The target is a periplasmic or secreted lipoprotein, or possibly one domain of it.

Target sequence, whose residues appear below without a chain label: MPRKIREFKAQIEREGFIYLPKRGKGSHERWRHPLLGKTLTIPGKNSDDVPIYLEKQLEKLLTALEELREEEDS

Starting antibody Fv, with heavy (HC) and light (LC) chains each numbered sequentially: VH: QVQLVQSGAEVKKPGASVKVSCKASGYLYTFYYFHWVRQAPGQRLEWMGWIRPNSPKPRYSQKFQDRVTITRDTSTTTAYMELSSLRSEDTAVYYCALSQFEFGSIIFRIWGQGTMVTVSS VL: DIVMTQSPDSLAVSLGERATINCKSSQSVLFSLTGKNDLAWYQQKPGQPPNLLIYWASTRDSGVPDRFSGSGSGTDFTLTISSLQAEDVAVYYCHQFNNRSQTFGGGTKVEIK

Computed backbone of the complex, before any changes:
């Protein structure tokens, strides 16, 4: 069962993603991880289901953060 | 809520191997880690290793790396720990536990019920 | 490995009194990228798995009573039970997760005096 955008945003905030202020029109939110220099673009409203592609993007970014942590631990 | 259910108690002879299972029920969001932690009677907890379900690459503690194999089956959300060349000092309760990534913070929020493994000659 | 040393090994405290448990690590458990101490506290009663109390040295897990508090940084940490209750009789363990090898303290048994 897909989770809601609200829950997805709560997770990425815990993982260190930072919401970027809007700079133009458009309903999409941008969230950046400062340690990776990567941005997630989150469509829709808090009550919407998270699209599968966004979950896959997050997994990829968390894998990169996992590798960064392991490098710092060595 | 996520629950961890482990396989039943085992009695083994020295030199044998044991394989313990840990099945997660409930649904998991991205990036859960299965850990194995043991506790000999009256002793402290000892971390043995971890595996993430969506990655084939486990991580092992230095103490156990030569004897432990941690695997997973993503279709059943089950992790396995196999300890080989058993000795009497391997008699312990073996726990599985879950953590989320949390930028590599290993916080054991959910524990299995434990599996007693007794090694006797 | 980072060695975790707890003191005392056992502690007898009267109901309603303060219990103090110390944990010392052989090297800093501060993680520079987060600014958090990679230190947790668990309670374990006989025949049960451990139960999480405190993580990041001082953050109480959800549902943990206010009488439990954690403090310290770097290498020296303290778990305090401000007013000991009968249900707090247990063994308490500190746990570091700062490096690739997770380690636990030897435990502190807390009893009613």
């Amino acid at each position: 069962m897909p989770r809601k955008i609200r829950e997805f945003k709560a997770q990425i905030e815990r993982e260190g993603f930072i919401y970027l202020p809007k700079r133009g029109k458009g309903s999409h939110e941008r969230w950046r991880h400062p340690l990776l220099g990567k941005t997630l673009t989150i469509p829709g409203k808090n009550s919407d289901d998270v699209p599968i592609y966004l979950e896959k993007q997050l997994e990829k970014l968390l894998t990169a953060l996992e590798e960064l942590r392991e490098e710092e631990d060595s | 809520q996520v629950q961890l259910v482990q396989s039943g108690a085992e009695v083994k002879k020295p030199g044998a191997s044991v394989k313990v299972s840990c099945k997660a029920s409930g649904y998991l969001y991205t990036f859960y880690y299965f850990h194995w932690v043991r506790q000999a009677p009256g002793q402290r907890l000892e971390w043995m290793g971890w595996i993430r379900p969506n990655s084939p690459k486990p991580r092992y503690s230095q103490k156990f790396q030569d004897r432990v194999t941690i695997t997973r089956d993503t279709s059943t959300t089950t992790a396995y720990m196999e300890l080989s060349s058993l000795r009497s000092e391997d008699t312990a309760v073996y726990y599985c536990a879950l953590s989320q990534f949390e930028f590599g913070s290993i916080i054991f929020r959910i524990w299995g019920q434990g599996t007693m493994v007794t090694v006797s000659s | 490995d980072i060695v975790m040393t707890q003191s005392p090994d056992s502690l007898a405290v009267s109901l309603g009194e303060r219990a103090t448990i110390n944990c010392k690590s052989s090297q800093s458990v501060l993680f520079s990228l987060t600014g958090k101490n990679d230190l947790a506290w668990y309670q374990q009663k006989p025949g049960q798995p451990p139960n999480l109390l405190i993580y990041w040295a001082s953050t109480r897990d959800s549902g943990v009573p206010d009488r439990f508090s954690g403090s310290g940084s770097g290498t020296d940490f303290t778990l305090t039970i401000s007013s000991l209750q009968a249900e707090d009789v247990a063994v308490y363990y500190c746990h570091q997760f700062n490096n690739r090898s997770q380690t636990f303290g030897g435990g502190t048994k807390v009893e009613i005096k």

Every structure and every change in binding described here is a computed prediction, not a measurement.

Step 1. What does HC Phe101→Leu do to the starting design, our first reference? The ring, in CDR-H3, packs against the target's Glu15, Leu65 and Glu66.

Prediction: The design ranks far lower, and the reference stays. No reliable binding pose emerges, so there are no new contacts to examine. The starting interface may depend on the ring's broad surface.

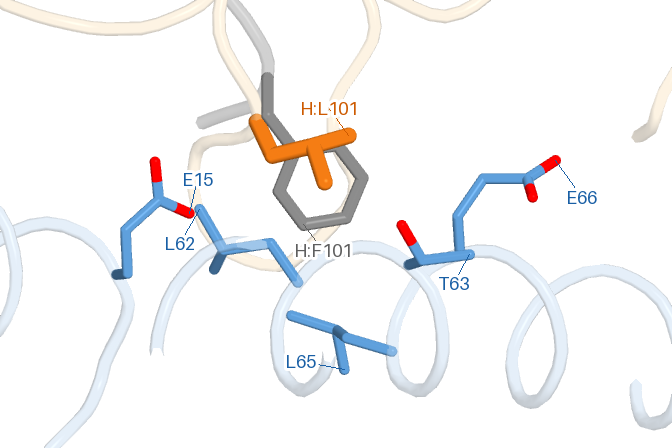
HC Phe101→Leu near Glu15, Leu65 and Glu66, with the old side chain gray, the new one orange and target residues blue. The close-ups each come from a single predicted structure, whose polar contacts are dashed; the text goes by what most predictions agree on, which may be fewer bonds.

Step 2. How does HC Phe31→Ile + HC Arg52→Gly + HC Phe101→Leu fare? HC Phe31 lies against Glu59, Leu62, Thr63 and Glu66, HC Arg52 forms salt bridges with Glu59 and Glu66, and HC Phe101 sits as before.

Prediction: This also ranks far lower and is dropped, again without a dependable pose. Losing packing surface and a positive charge beside an acidic helix could hurt, but HC Leu101 gives this result by itself.

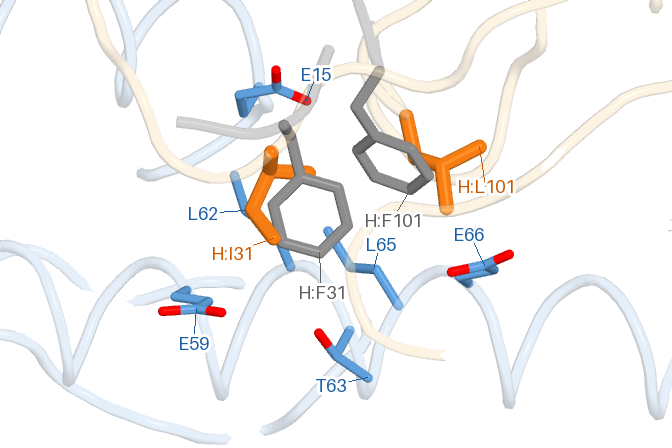
HC Phe31→Ile and HC Phe101→Leu, with Glu59, Leu62, Leu65 and Glu66.

Step 3. What happens with HC Phe101→Leu + LC Phe31→Leu? The heavy-chain ring touches Glu15, Leu65 and Glu66, while the light-chain ring rests on Arg69 and Glu72.

Prediction: It ranks lower, so the reference holds. HC Leu101 packs on Leu62, Leu65 and Glu66, and LC Leu31 keeps the old partners, but HC Phe103 loses Leu65 and its backbone hydrogen bond to Arg69. The drop is smaller than in step 1, suggesting that LC Leu31 partly compensates.

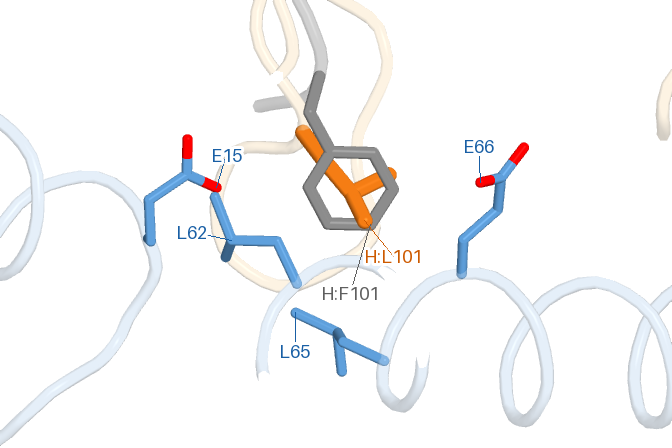
HC Phe101→Leu beside Glu15, Leu62, Leu65 and Glu66.

Step 4. What comes of HC Tyr29→Asp + LC Phe31→Leu + LC Asn98→Arg? HC Tyr29 packs on Arg3, LC Phe31 on Arg69 and Glu72, and LC Asn98 makes a backbone hydrogen bond to Arg69.

Prediction: The combination ranks higher and becomes the reference. HC Asp29 packs on Gln11 and forms a salt bridge with Arg14, despite the like charge of nearby Glu15. LC Arg98 keeps the backbone bond and adds salt bridges to Glu72 and Asp73, while LC Leu31 preserves the packing. HC Tyr27 and HC Thr30 now hydrogen-bond to Arg3, and HC Phe101 leaves Glu15. Better charge matching is a plausible cause, though no single mutation can take the credit.

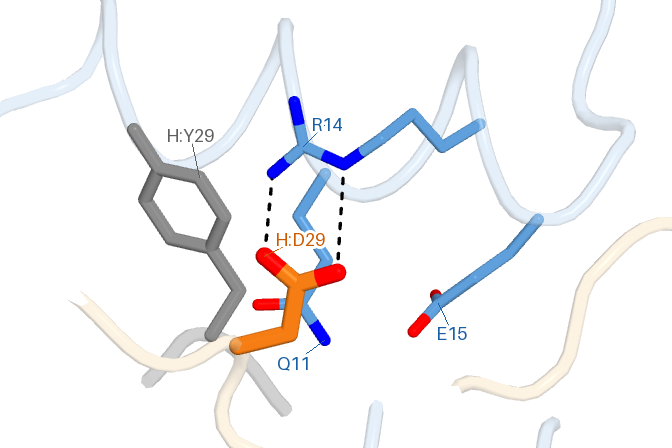
HC Tyr29→Asp near Gln11, Arg14 and Glu15, with the old binder laid onto the new pose.

Step 5. What is the effect of HC Gln100→Tyr? The glutamine only grazes Arg14.

Prediction: Tyrosine ranks higher and is carried into the new reference. It too only grazes Arg14, so the contacts do not explain the gain.

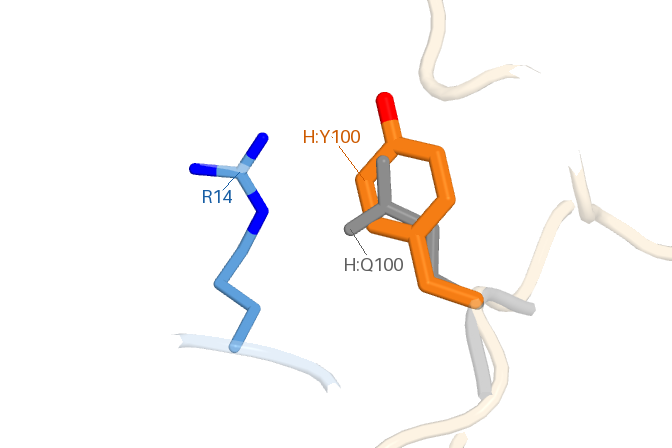
HC Gln100→Tyr beside Arg14.

Step 6. Where does HC Phe101→Leu + HC Phe103→Gly + LC Asn99→Gly place? HC Phe101 now packs on Leu65 and Glu66. HC Phe103 lies against His33, Pro34 and Leu35 and hydrogen-bonds to Glu15, backbone to backbone. LC Asn99 rests on Asp73.

Prediction: It ranks lower and is set aside. HC Leu101 keeps its partners and HC Gly103 retains the backbone bond, but the ring's packing is gone. LC Gly99 hardly reaches Asp73, and LC Arg98 loses its bond to Arg69. The glycines probably cost contact surface and loosen their loops.

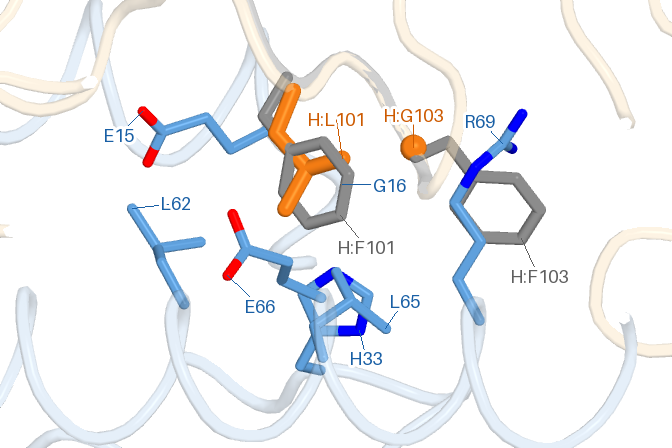
HC Phe101→Leu and HC Phe103→Gly, with Glu15, His33, Leu65 and Glu66.

Step 7. How does the design respond to HC Tyr27→Val? The tyrosine hydrogen-bonds to Arg3 and packs on Glu7.

Prediction: Valine ranks lower and is not kept. It makes no lasting target contact, although HC Leu28 picks up a backbone bond to Arg3. Tyrosine's reach and hydroxyl group seem to suit this polar spot.

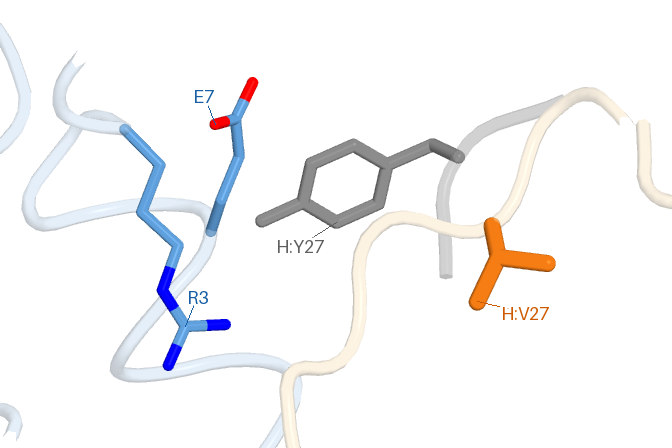
HC Tyr27→Val with Arg3 and Glu7.

Step 8. What about HC Asp29→Leu + LC Phe97→Gln? The aspartate touches Gln11 and pairs with Arg14, close to Glu15. LC Phe97 bonds to Arg69 through its backbone.

Prediction: The pair ranks lower, leaving the reference in place. LC Gln97 keeps the backbone bond. HC Leu29 still packs on Gln11 but cannot form the salt bridge, and HC Tyr27 slips off Glu7. HC Glu102 pairs with Arg14 instead, but the positive HC Arg109 also comes near it. Losing the aspartate may be the cost, though the mutations are not separated.

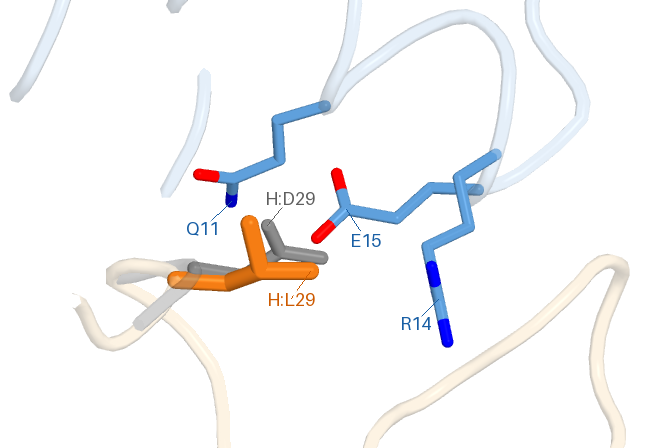
HC Asp29→Leu with Gln11, Arg14 and Glu15.

Step 9. What follows from HC Ser105→Glu + LC Leu33→Lys? The serine brushes Arg69. The leucine packs on Leu35, Leu68 and Arg69, with a backbone bond to Glu72.

Prediction: This design ranks far lower and is discarded. LC Lys33 gains a salt bridge to Glu72 and still touches Leu68, but gives up Leu35, Arg69 and the backbone bond. HC Glu105 forms no salt bridge with Arg69, and HC Tyr27 and HC Thr30 lose hydrogen bonds. A charge on the leucine patch may be a poor trade, though either mutation could be responsible.

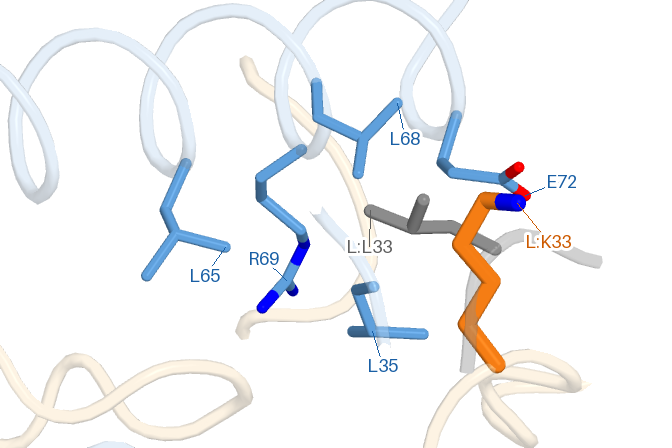
LC Leu33→Lys among Leu35, Leu68, Arg69 and Glu72.

Step 10. How does HC Tyr27→Trp + HC Tyr100→Met compare? HC Tyr27 engages Arg3 and Glu7, while HC Tyr100 barely reaches Arg14.

Prediction: It ranks lower, and both tyrosines stay. HC Met100 packs on Arg14, but HC Trp27 finds no steady partner. Together with step 7, this suggests that HC position 27 favors tyrosine's particular shape and hydroxyl over bulk, although the methionine may share the blame.

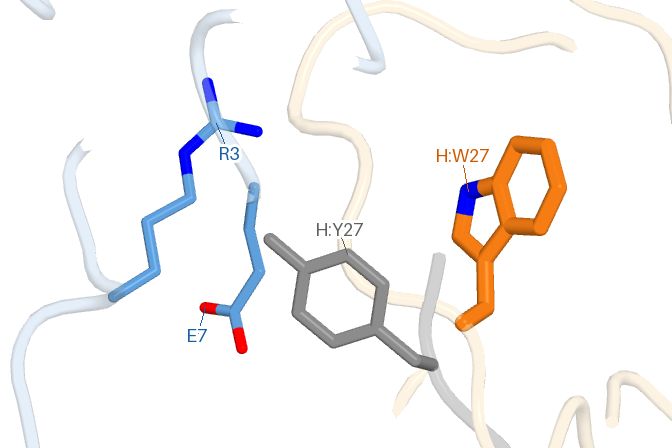
HC Tyr27→Trp with Arg3 and Glu7.

Step 11. What does HC Phe101→Leu do alone in the current reference? Here the ring packs on Leu65 and Glu66.

Prediction: The rank is about level, and the reference is unchanged. Leucine covers the same residues, and HC Asn54 gains a hydrogen bond to Glu59. Unlike in step 1, the ring appears dispensable, perhaps because contacts added since then hold the pose.

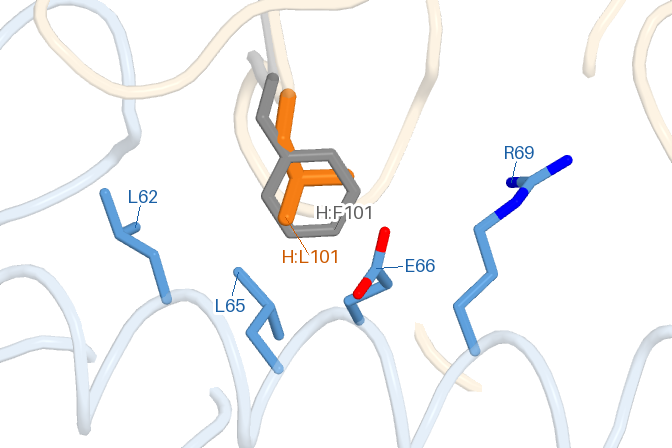
HC Phe101→Leu beside Leu65 and Glu66.

Step 12. What results from HC Phe103→Trp + LC Ser32→Thr + LC Thr34→Tyr? HC Phe103 bonds to the Glu15 backbone and packs on His33, Pro34 and Leu35. LC Ser32 hydrogen-bonds to Glu72, and LC Thr34 skims Leu35.

Prediction: The set ranks far lower and goes no further. HC Trp103 packs on Gly16 instead, without the backbone bond. LC Thr32 keeps its bonds and LC Tyr34 settles on Leu35, while LC Leu33 loses Arg69. The larger rings may crowd each other around Leu35.

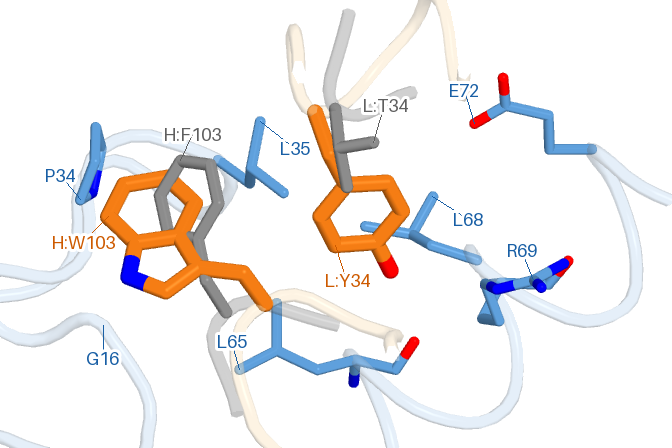
HC Phe103→Trp and LC Thr34→Tyr, with Gly16, Pro34 and Leu35.

Step 13. How does HC Asp29→Glu fare? The aspartate packs on Gln11 and bridges to Arg14, with Glu15 nearby.

Prediction: Glutamate ranks far lower, so aspartate remains. The salt bridge survives and a hydrogen bond to Gln11 appears, but HC Tyr27 loses Arg3 and Glu7, and HC Thr30 loses its backbone bond to Gln11. The extra methylene probably displaces the surrounding loop, so the charge alone seems insufficient.

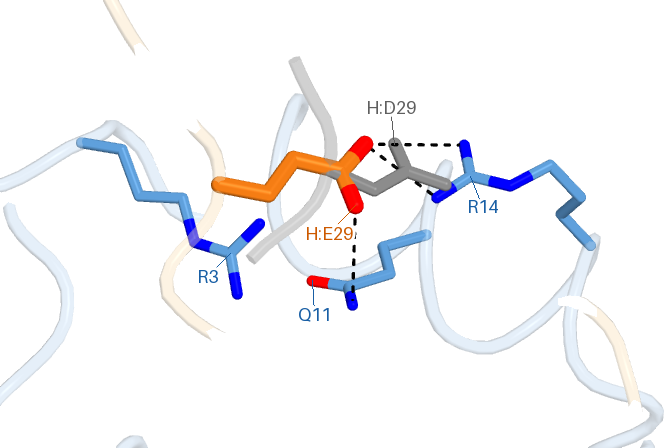
HC Asp29→Glu with Arg3, Gln11 and Arg14.

Step 14. What happens with HC Thr30→Pro + HC Phe31→Met? The threonine bonds to Gln11 through both backbone and side chain, and the phenylalanine packs on Leu62 and Thr63.

Prediction: The pair ranks far lower and is dropped. HC Pro30 merely packs on Arg3, HC Met31 keeps only Leu62, and HC Tyr27 and HC Asp29 also lose contacts. Proline has neither a hydroxyl nor a backbone NH, which may unsettle CDR-H1, though the lost ring could also matter.

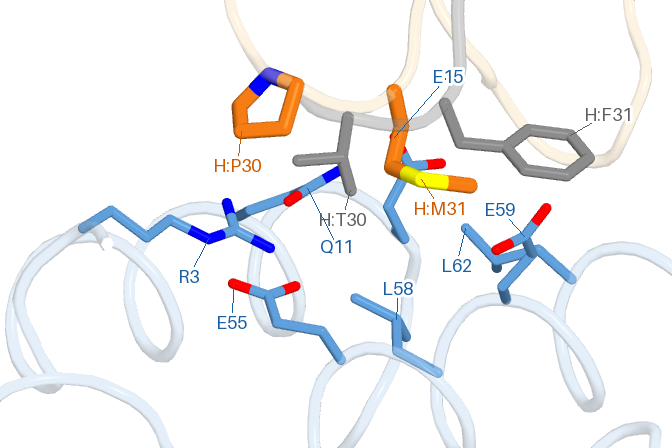
HC Thr30→Pro and HC Phe31→Met, with Arg3, Gln11 and Leu62.

Step 15. What is the effect of HC Ser105→Tyr? The serine makes only glancing contact with Arg69.

Prediction: Tyrosine ranks far lower, and the reference stands. The ring packs on Arg69, but HC Phe103 loses its backbone bond to Glu15 and HC Thr30 its bonds to Gln11. As may also be true in step 9, a larger side chain here seems to disturb contacts elsewhere.

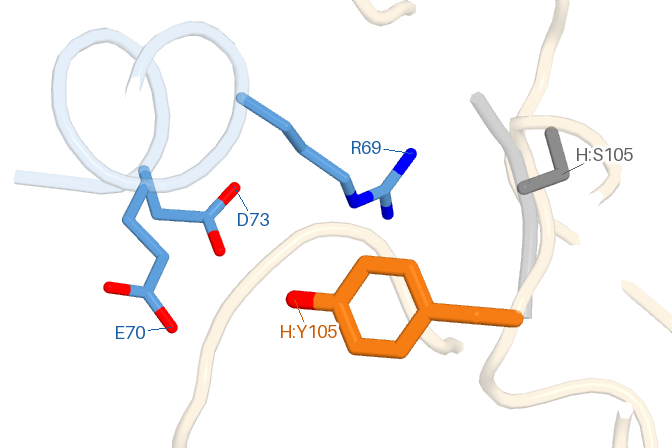
HC Ser105→Tyr near Arg69, Glu70 and Asp73, with the old binder laid onto the new pose.

Step 16. Where does HC Ser55→Ala + HC Phe101→Leu place? The serine, in CDR-H2, has no regular target contact, and the ring packs on Leu65 and Glu66.

Prediction: This ranks higher and takes over as the reference. HC Leu101 keeps both partners and HC Asn54 bonds to Glu59, just as in step 11. That comparison points to HC Ala55 as the difference, but it has no steady target contact, so the reason is unclear.

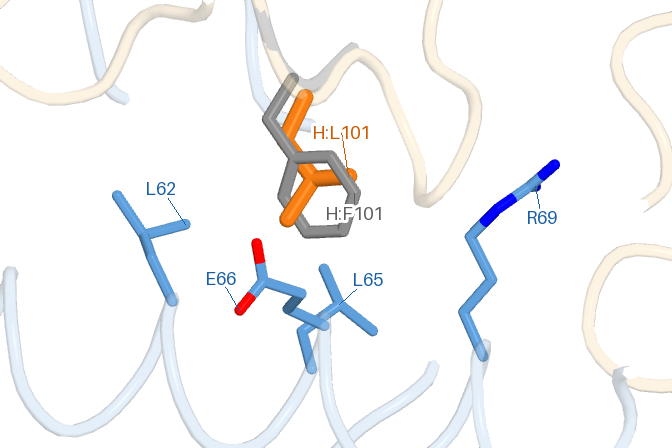
HC Phe101→Leu with Leu62, Leu65 and Glu66.

Step 17. What comes of HC Phe31→Leu + HC Arg52→Tyr? The ring packs on Leu62 and Thr63, and the arginine forms a salt bridge with Glu66.

Prediction: The design ranks far lower and is not adopted. The pose shifts, leaving HC Leu31 on Arg3 and HC Tyr52 just brushing Gln11, Leu58 and Leu62. HC Arg59 takes over Glu66, but HC Asp29 loses Gln11 and Arg14. Together, the original residues probably fix the antibody's position along the helix.

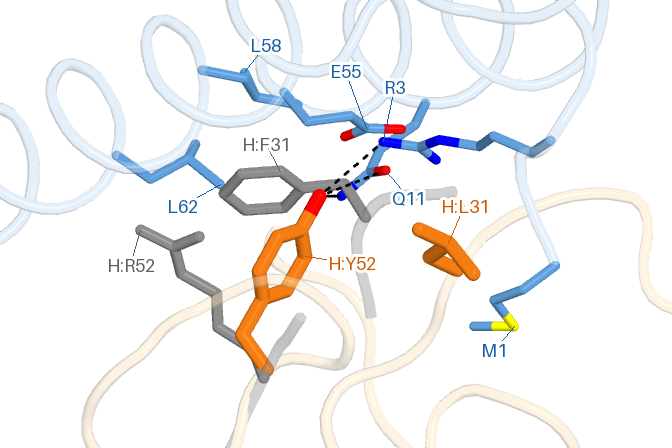
HC Phe31→Leu and HC Arg52→Tyr, with Arg3, Gln11, Leu58 and Leu62 and the old binder laid onto the new pose.

The best design overall comes from step 16 and carries HC Tyr29→Asp + HC Ser55→Ala + HC Gln100→Tyr + HC Phe101→Leu + LC Phe31→Leu + LC Asn98→Arg. It ranks far higher than the start, with a confidently predicted interface.

Its sequence: VH: QVQLVQSGAEVKKPGASVKVSCKASGYLDTFYYFHWVRQAPGQRLEWMGWIRPNAPKPRYSQKFQDRVTITRDTSTTTAYMELSSLRSEDTAVYYCALSYLEFGSIIFRIWGQGTMVTVSS VL: DIVMTQSPDSLAVSLGERATINCKSSQSVLLSLTGKNDLAWYQQKPGQPPNLLIYWASTRDSGVPDRFSGSGSGTDFTLTISSLQAEDVAVYYCHQFRNRSQTFGGGTKVEIK

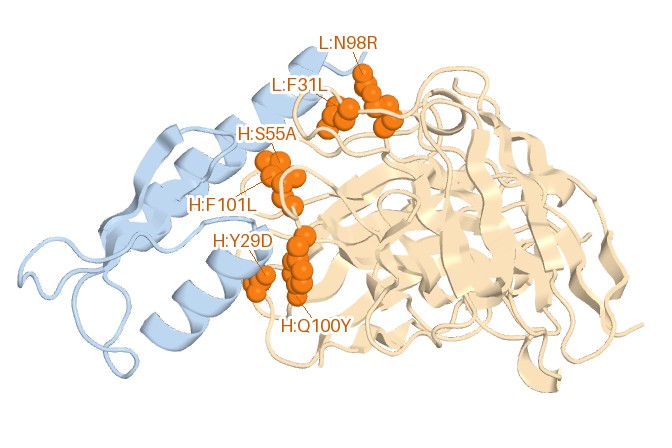
The whole final complex, with the target pale blue, the binder pale orange and side chains that differ from the start as orange spheres.

The predictions favor a binder that matches this target's charges. HC Arg52, HC Arg59, LC Arg98 and LC Arg100 meet the acidic Glu66, Glu70, Glu72 and Asp73, while LC Asp38 pairs with Arg69. Near the target's N-terminus, they favor a closely fitted polar loop: HC Tyr27 on Arg3 and Glu7, a short acid at HC position 29 facing Arg14, and HC Thr30 bonded to Gln11.

Nonpolar side chains cover the target's leucines, with HC Phe31 on Leu62, HC Phe103 on Leu35, and LC Leu33 on Leu35 and Leu68. Leucine serves at LC position 31, and at HC position 101 once the other favored mutations are present. HC Tyr100 and HC Ala55 are also preferred, for reasons the contacts leave open.

The predictions argue against lengthening HC Asp29, enlarging HC Ser105 or replacing HC Tyr27. With less certainty, because these mutations come in groups, they also disfavor proline at HC position 30, lysine at LC position 33, and replacing HC Phe31, HC Arg52 or HC Phe103. Here a new contact seldom appears to repay the loss of established hydrogen bonds around it.